Scientist: What surface does this antibody Fv cover on its target, the Rhizobium 8-oxo-dGTP pyrophosphatase MutT of the NUDIX family?

The target sequence is: MLQDRSQPEAPAGVDDVHQAGAVCLRRDRKGQIRVLLVGSRRSGRWGLPKGHIEPGENSRTAAQREAFEEAGVTGVVSEEVFGTFTYFKDGSRNRYRVKVHLLEALSVAESFPEKSVRKTRWFSMKGAIREAAQPGLQKLLQKLL

The starting Fv is: VH: QVQLQESGPGLVKPSETLSLTCTVSGFSLFISYAHWVRQAPGKGLEWLGVIKFLGRTTYNTPFTSRLTISVDTSKNQFSLKLSSVTAADTAVYYCARELNYALDHWGQGTLVTVSS VL: EIVLTQSPDFQSVTPKEKVTITCRASQSVGHNLHWYQQKPDQSPKLLIKHASTLQSGIPSRFSGSGSGTDFTLTINSLEAEDAATYYCQQGYSELFTFGQGTKLEIK

Backbone model:
């Protein structure tokens, strides 16, 4: 809770859509930190694996599920929320609020649900910050430095 | 479940380097914060420093010149080195996991005595 | 540095009584104030996190309150096993600090 004090409350009369996402992290063979981004389905713009928190799910479980569904990544997910960011989608009146967990990537599956519809790439920390499409996500990723 | 265990020599000579290791299980040091805290005999708790995820550290001000905290995530271990020790560094040393600013799991502690 | 001052330093108490321990911060720490119990020859144990949230497995006779600079730990009906030293800790600053401790003994 205290780590997420920078996000404003939703305006009156606007419902938040609650999502969870994962910052998937690993070391490459040279020991450098790599951050996974996935492309959006329509434009291919780079972001986190993320999606709606389903009934009966908490944000940790949702982040873990979305990392696998969108990127084939499985690993250890942080117990606490690393941070949150918000965004609006074109054509939607809803504000999307994304709770973000850290995930230590232990494996990447060859087959996973969204392989055919999303590009994936492992970036340097600075590369991930630069290439993330949403300003709120860029700000969140800067906390990694 | 979450466990932390300190290990290292219990006796260190003055002017030498105190070196301890904390071995953890049940959580990942790669994405976690972990701390060193000490307690001189009969005294209160003194915070020494933290290793943050990705290896960044913060040390308590009096220790910035003598203290090094490091991590080996492949072994789920992090360590403390305190150089140029004196009798004032005699204490029980604890490692602890932080969850959202609170130290929710602690090792059992290891006594280190600085003596000739 | 954020200094935490506990009161009292020491208290001798009778079982089943209500015990109150205070912690005052030299500047506001919001709700980022945590309480620990340390029994003789044991590691500290987290009791209360974020001023008022009871840690899992801690008996309900323990409670915490306060925000900003003034915080209170309460033991509603003291039991003999509660004889220990109690510490507050702030996590608001990047440099964590502890209070000096409050020792409780049973009469």
């Amino acid at each position: 809770m205290l780590q997420d004090r920078s996000q404003p409350e939703a305006p009156a009369g606007v419902d938040d859509v609650h999502q969870a996402g994962a910052v998937c992290l690993r070391r490459d063979r040279k020991g450098q930190i790599r951050v996974l981004l996935v492309g959006s389905r329509r434009s291919g713009r780079w972001g986190l694996p993320k999606g709606h928190i389903e009934p009966g799910e908490n944000s940790r479980t949702a982040a873990q599920r979305e990392a696998f569904e969108e990127a084939g990544v499985t690993g250890v997910v942080s117990e606490e929320v690393f941070g949150t960011f918000t965004y609006f989608k074109d054509g939607s009146r809803n504000r999307y609020r994304v709770k973000v967990h850290l995930l230590e990537a232990l494996s990447v599956a060859e087959s996973f649900p969204e392989k055919s519809v999303r590009k994936t790439r492992w970036f340097s920390m600075k590369g991930a910050i630069r290439e993330a499409a949403q300003p709120g996500l860029q700000k969140l990723l800067q906390k990694l430095l | 479940q979450v466990q932390l265990q300190e290990s290292g020599p219990g006796l260190v000579k003055p002017s030498e380097t105190l070196s301890l290791t904390c071995t953890v299980s049940g959580f990942s040091l790669f994405i976690s914060y972990a701390h060193w805290v000490r307690q001189a005999p009969g005294k209160g708790l003194e915070w020494l420093g933290v290793i943050k995820f990705l290896g960044r550290t913060t040390y308590n001000t009096p220790f910035t010149s003598r203290l090094t905290i490091s991590v080996d995530t492949s072994k789920n271990q992090f360590s403390l080195k305190l150089s140029s020790v004196t009798a004032a560094d005699t204490a029980v040393y604890y490692c602890a996991r932080e969850l959202n600013y609170a130290l929710d799991h602690w090792g059992q502690g290891t006594l280190v005595t600085v003596s000739s | 540095e954020i200094v935490l001052t506990q009161s009292p330093d020491f208290q001798s108490v009778t079982p089943k009584e209500k015990v109150t321990i205070t912690c005052r911060a030299s500047q506001s720490v919001g709700h980022n104030l945590h309480w620990y119990q340390q029994k003789p020859d044991q590691s500290p144990k987290l009791l209360i996190k974020h001023a008022s949230t009871l840690q899992s497995g801690i008996p309900s006779r323990f409670s915490g309150s306060g925000s900003g600079t003034d915080f209170t730990l309460t033991i509603n009906s003291l039991e003999a096993e509660d004889a220990a030293t109690y510490y507050c800790q702030q996590g608001y600053s990047e440099l964590f600090t502890f209070g000096q401790g409050t020792k409780l003994e049973i009469k």

Colleague: It covers several strands and their neighbouring loops and helices, where hydrophobic side chains lie beside glutamates. VH CDR-H1 and CDR-H2 reach target residues including L25, I33, F82, L102 and E104, while CDR-H3 meets E79, E80 and the N-terminus. Numbering runs sequentially along each chain. All structures and binding outcomes here are computed predictions, with no experimental measurement behind them. Each variant is compared with the parent sequence, meaning the best design so far.

Scientist: Is binding gained or reduced with VH R56→K, in CDR-H2?

Colleague: Neither; predicted binding is about the same, so the parent sequence stays. Arginine rests against target L145. Lysine keeps that contact and hydrogen-bonds to the backbone of target L144 and L145. Elsewhere, VH N100 gains a hydrogen bond to target E80, while VH F53 loses target L144. Either long, positive side chain seems acceptable here.

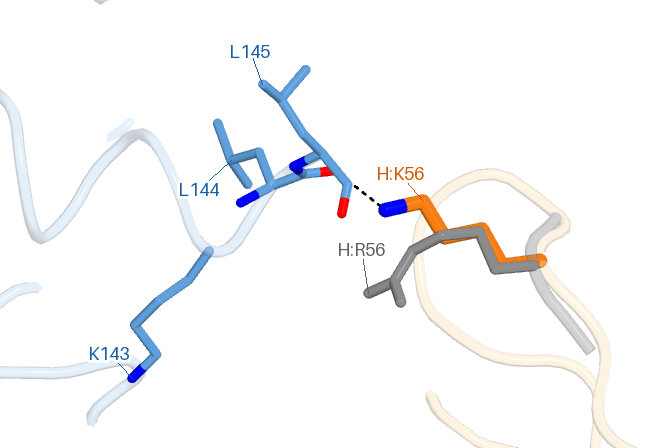
VH R56→K is shown with the old side chain in gray, the new one in orange, and target K143, L144 and L145 in blue. Throughout, dashed lines are the polar contacts of just the one model drawn; the description keeps to bonds found in a majority of the models.

Scientist: Would VH S28→D, in CDR-H1, hurt the binder's grip?

Colleague: Yes, it is expected to weaken binding. Serine hydrogen-bonds to target E104. Aspartate touches target V76 but puts a negative charge beside E104, and the pose shifts, with VH I31 now reaching target V77. Trading a hydrogen bond for repulsion probably explains the decline. Serine stays.

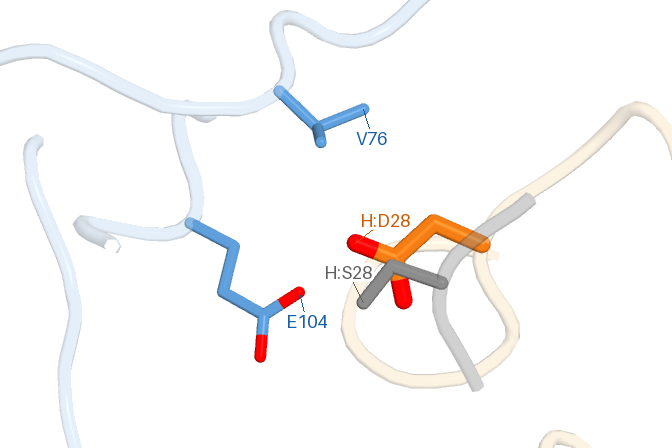
VH S28→D is shown with target V76 and E104.

Scientist: How does VH N100→E, in CDR-H3, compare with the parent sequence?

Colleague: It is predicted to outperform it, and the swap is carried forward. Asparagine simply lies against target E80, whereas the glutamate residue also makes a backbone hydrogen bond to it. VH I31 picks up target V77 too. Two glutamates should not attract, so the benefit may come from how the loop's backbone sits.

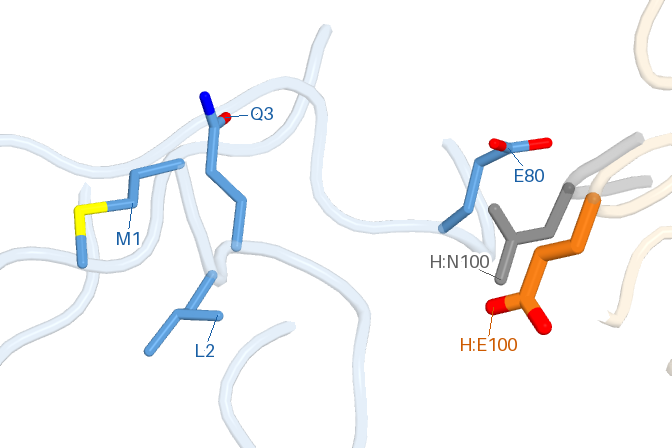
VH N100→E is shown with target M1, L2, Q3 and E80.

Scientist: Describe how the variant with VH L99→N, next door in CDR-H3, binds.

Colleague: In the model it binds far more weakly than the parent sequence, so leucine stays. Leucine lies against target E79 and E80. Asparagine hydrogen-bonds to E80 but loses E79. New hydrogen bonds from VH R56 and Y101 to the backbone of target L145 and M1, respectively, do not compensate. Glutamates have nonpolar stems, which leucine may cover better.

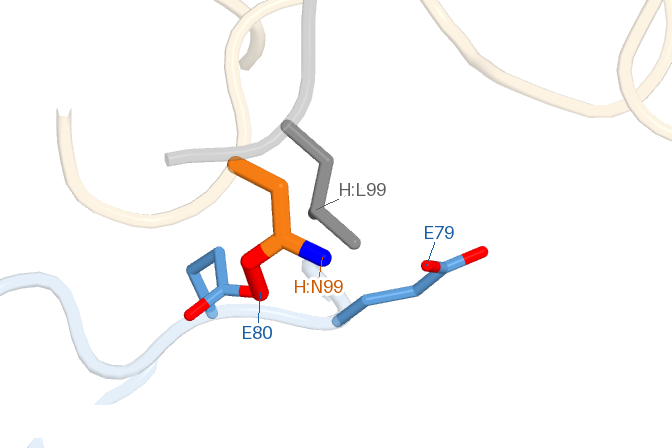
VH L99→N is shown with target E79 and E80.

Scientist: Does VH F53→Y, in CDR-H2, raise or lower binding?

Colleague: Neither; computed binding is essentially unchanged, and phenylalanine is kept. Both rings sit against target F82 and L102. Tyrosine adds a hydrogen bond to target E80, and VH L54 gains contact with target L144. The shared aromatic packing appears to matter more than the extra hydroxyl.

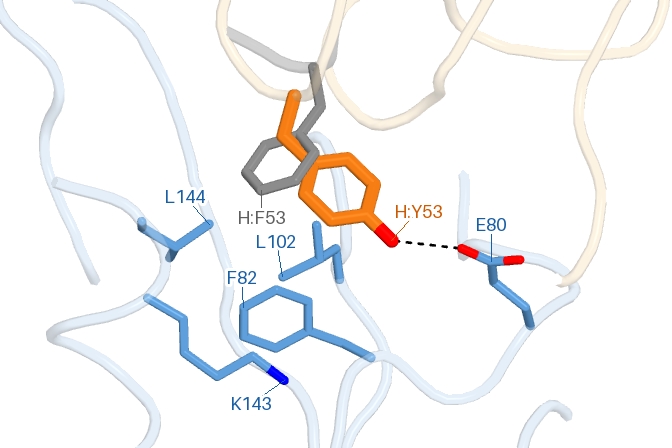
VH F53→Y is shown with target E80, F82, L102, K143 and L144.

Scientist: Would VH E100→L loosen the binder's hold?

Colleague: Yes, predicted binding falls sharply, so glutamate remains. Leucine still touches target E80, but the backbone hydrogen bond disappears, and a new one from VH R56 to the backbone of target L145 does not make up for it. Leucine has the same backbone atoms, so its side chain may be altering how the loop settles.

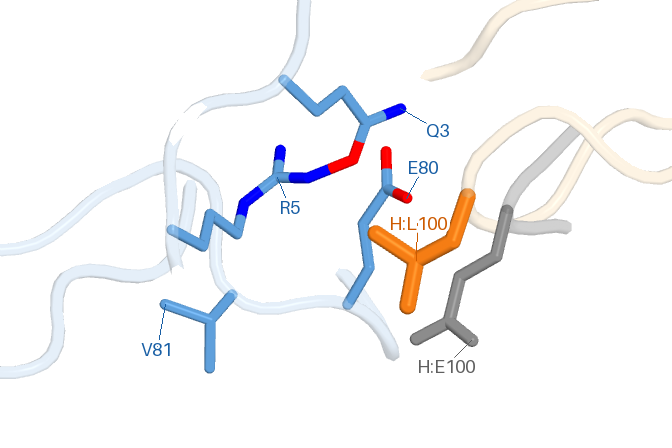
VH E100→L is shown with target Q3, R5, E80 and V81.

Scientist: Evaluate VH S28→R against the parent sequence.

Colleague: It comes out ahead in the predictions and becomes the new parent sequence. Serine at this stage touches target V76 and hydrogen-bonds to target E104. Arginine keeps the V76 contact and forms a salt bridge with E104. Together with the aspartate result, that suggests this spot rewards a charge opposite to the target's.

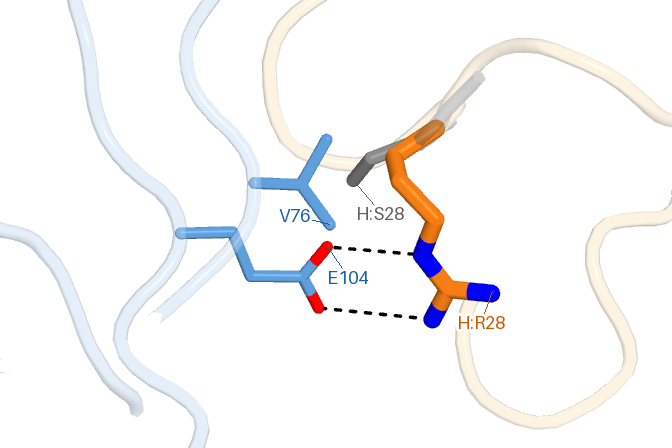
VH S28→R is shown with target V76 and E104.

Scientist: How does the variant with VH I31→N, in CDR-H1, bind?

Colleague: It is predicted to bind far more weakly, and isoleucine is retained. Isoleucine nestles against target S78, L102 and E104. With asparagine, the binder cannot be placed reliably, so its new contacts are unknown. Plausibly, a polar amide is a poor substitute for a branched hydrocarbon against L102.

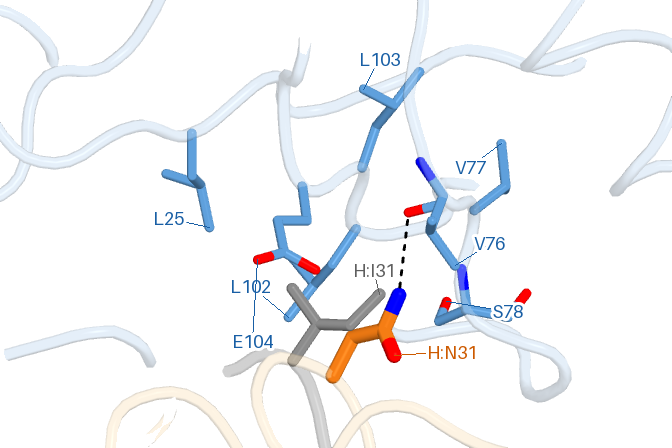
VH I31→N is shown with target residues including V76, S78, L102 and E104.

Scientist: Is binding gained or reduced with the neighbouring swap, VH F30→I?

Colleague: Reduced, according to the model, so phenylalanine stays. Its ring spans target L25, R26, R27, I33 and E104. With isoleucine, the binder adopts a different pose, and this residue meets target L102 instead. Being hydrophobic seems insufficient here; the broad, flat ring may help set the binder's orientation.

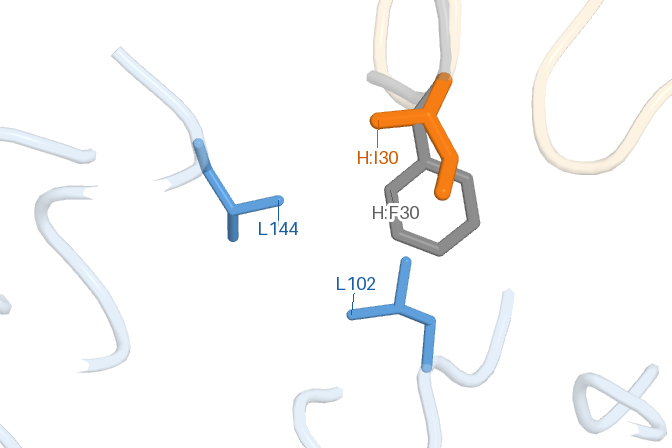
VH F30→I is shown with target L102 and L144, with the old binder laid onto the new pose.

Scientist: Would VH Y33→K, also in CDR-H1, hurt the grip?

Colleague: No, it is expected to improve it, and lysine joins the parent sequence. Tyrosine only grazes target L2, lysine makes no lasting contact with the target, and VH Y101 loses a contact with target M1. These contacts do not explain the gain.

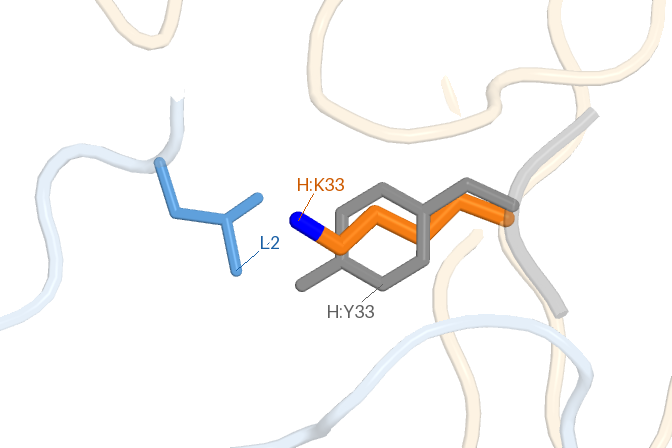
VH Y33→K is shown with target L2.

Scientist: How does VH L99→R measure up?

Colleague: It is predicted to underperform the parent sequence, which keeps leucine. Arginine touches target E80 but gives up leucine's contact with target E79, and it forms no salt bridge with either. VH L54 gains target L25, while VH R56 loses its hydrogen bond to the backbone of target L145. As with asparagine, losing E79 may be the cost, and an opposite charge nearby does not ensure pairing.

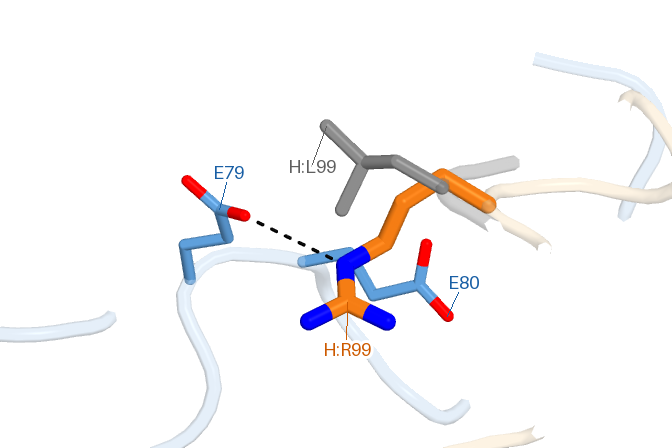
VH L99→R is shown with target E79 and E80.

Scientist: Describe binding with VL Y92→H, in CDR-L3.

Colleague: The modelled variant binds much as the parent sequence does, and the swap is left out. Neither tyrosine nor the smaller histidine stays in contact with the target, which probably explains the indifference.

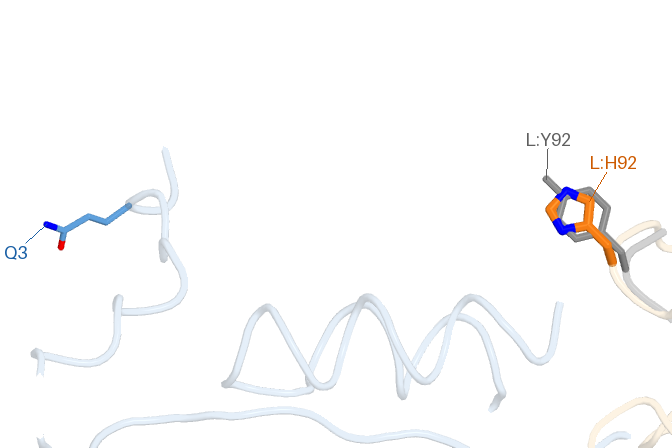
VL Y92→H is shown with target Q3.

Scientist: Does binding rise or fall with VL N32→S, in CDR-L1?

Colleague: Neither; the prediction is about level, so asparagine stays. One small polar residue replaces another, and neither engages the target consistently, so there seems to be little to gain or lose.

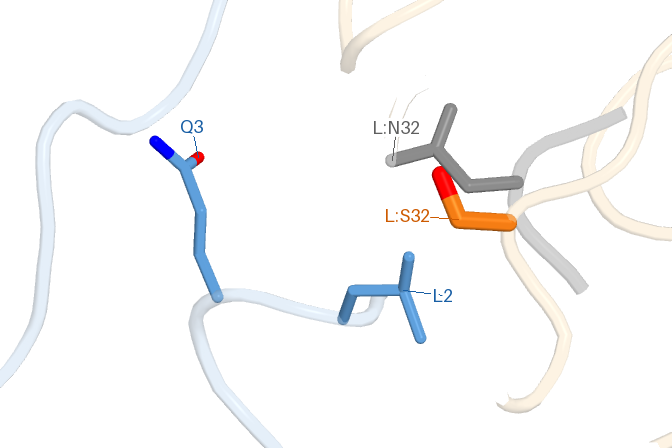
VL N32→S is shown with target L2 and Q3.

Scientist: Would VH R28→F cost the binder any grip?

Colleague: Yes, a great deal in the predictions, so arginine is kept. Phenylalanine preserves the contact with target V76 but cannot form the salt bridge with target E104. This suggests that arginine's value lies in its pairing with E104, which bulk alone cannot replace.

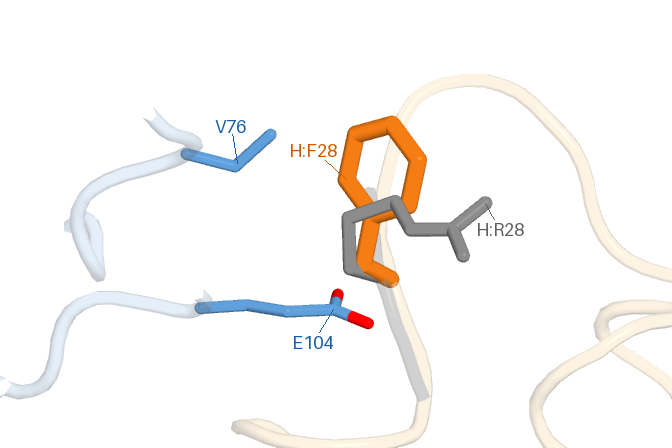
VH R28→F is shown with target V76 and E104.

Scientist: Evaluate the effect of VH L54→V, in CDR-H2.

Colleague: Its computed binding roughly matches that of the parent sequence, which stays as it is. Leucine reaches target I33 and L144, while the shorter valine reaches only I33. VH F53 also loses L144, so those contacts with the target's helix appear dispensable.

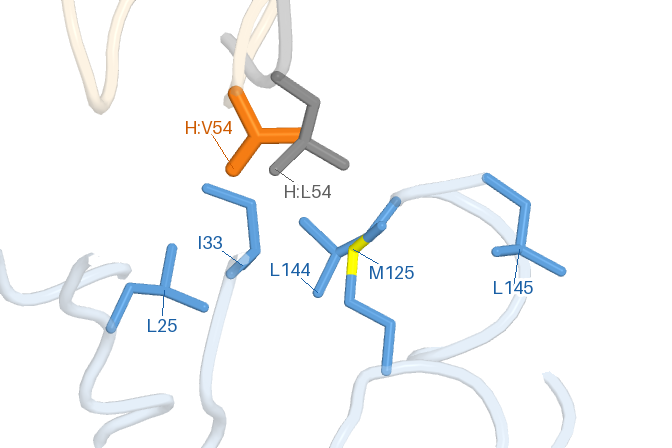
VH L54→V is shown with target L25, I33, M125, L144 and L145.

Scientist: How does the VH E100→N variant bind, with the starting residue restored there?

Colleague: It is predicted to bind about as well as the parent sequence, so glutamate stays. Glutamate lies against target E80 and makes the backbone hydrogen bond, but also brings like charges together. Asparagine sheds the packing and the repulsion, and this time it has the backbone bond. That bond is absent with both the starting asparagine and leucine, so it may matter more than glutamate itself. A swap's value can evidently depend on the surrounding sequence.

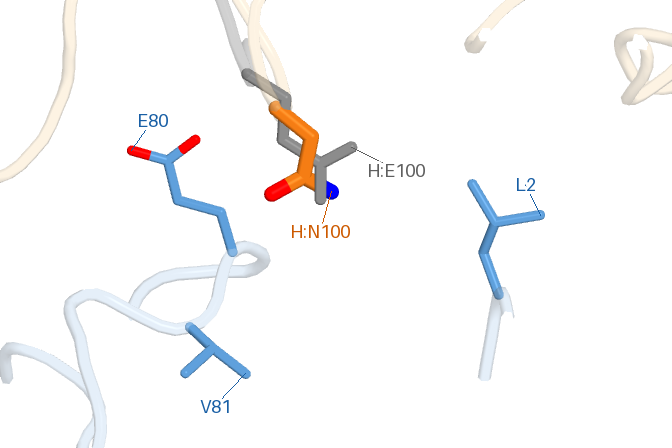
VH E100→N is shown with target L2, E80 and V81.

Scientist: Which design is best overall?

Colleague: The one carrying VH S28→R, Y33→K and N100→E. It is predicted to bind far better than the starting Fv, and its interface is modelled with confidence.

Its sequence is: VH: QVQLQESGPGLVKPSETLSLTCTVSGFRLFISKAHWVRQAPGKGLEWLGVIKFLGRTTYNTPFTSRLTISVDTSKNQFSLKLSSVTAADTAVYYCARELEYALDHWGQGTLVTVSS VL: EIVLTQSPDFQSVTPKEKVTITCRASQSVGHNLHWYQQKPDQSPKLLIKHASTLQSGIPSRFSGSGSGTDFTLTINSLEAEDAATYYCQQGYSELFTFGQGTKLEIK

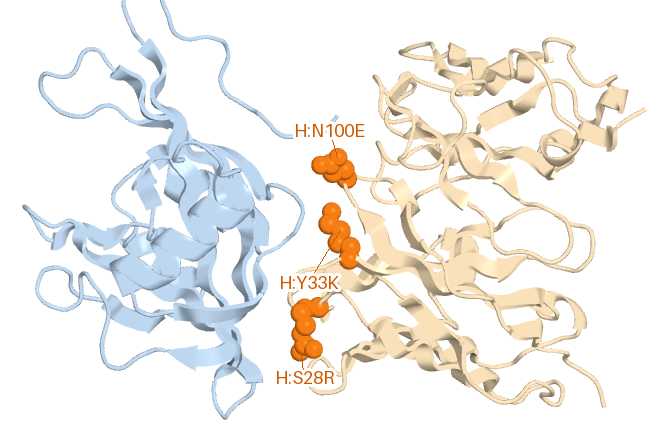
The whole final complex is shown with the target in pale blue, the binder in pale orange, and side chains that differ from the start as orange spheres.

Scientist: What does this target want from a binder?

Colleague: The predictions favor an interface carried by VH, with hydrophobic packing and well-placed positive charges. In CDR-H1, that means arginine at 28 to pair with target E104, an aromatic ring at 30 across the strands, and a branched hydrophobic residue at 31 against target L102. Lysine is preferred to tyrosine at VH 33, for unclear reasons.

In CDR-H3, they favor leucine at 99 over target E79 and E80, and a polar residue at 100 that supports the backbone hydrogen bond to E80. VH R97 forms a salt bridge with target E79 and VH Y101 touches target L2, though no variant tests either. Conservative swaps are tolerated at VH 53, 54 and 56 and at VL 32 and 92.

The changes to avoid, on these predictions, are an acid or a nonpolar ring at VH 28, losing the ring at VH 30, polar replacements at VH 31 or 99, and leucine at VH 100. An added hydrogen bond is no guarantee of better predicted binding, especially when it costs existing packing.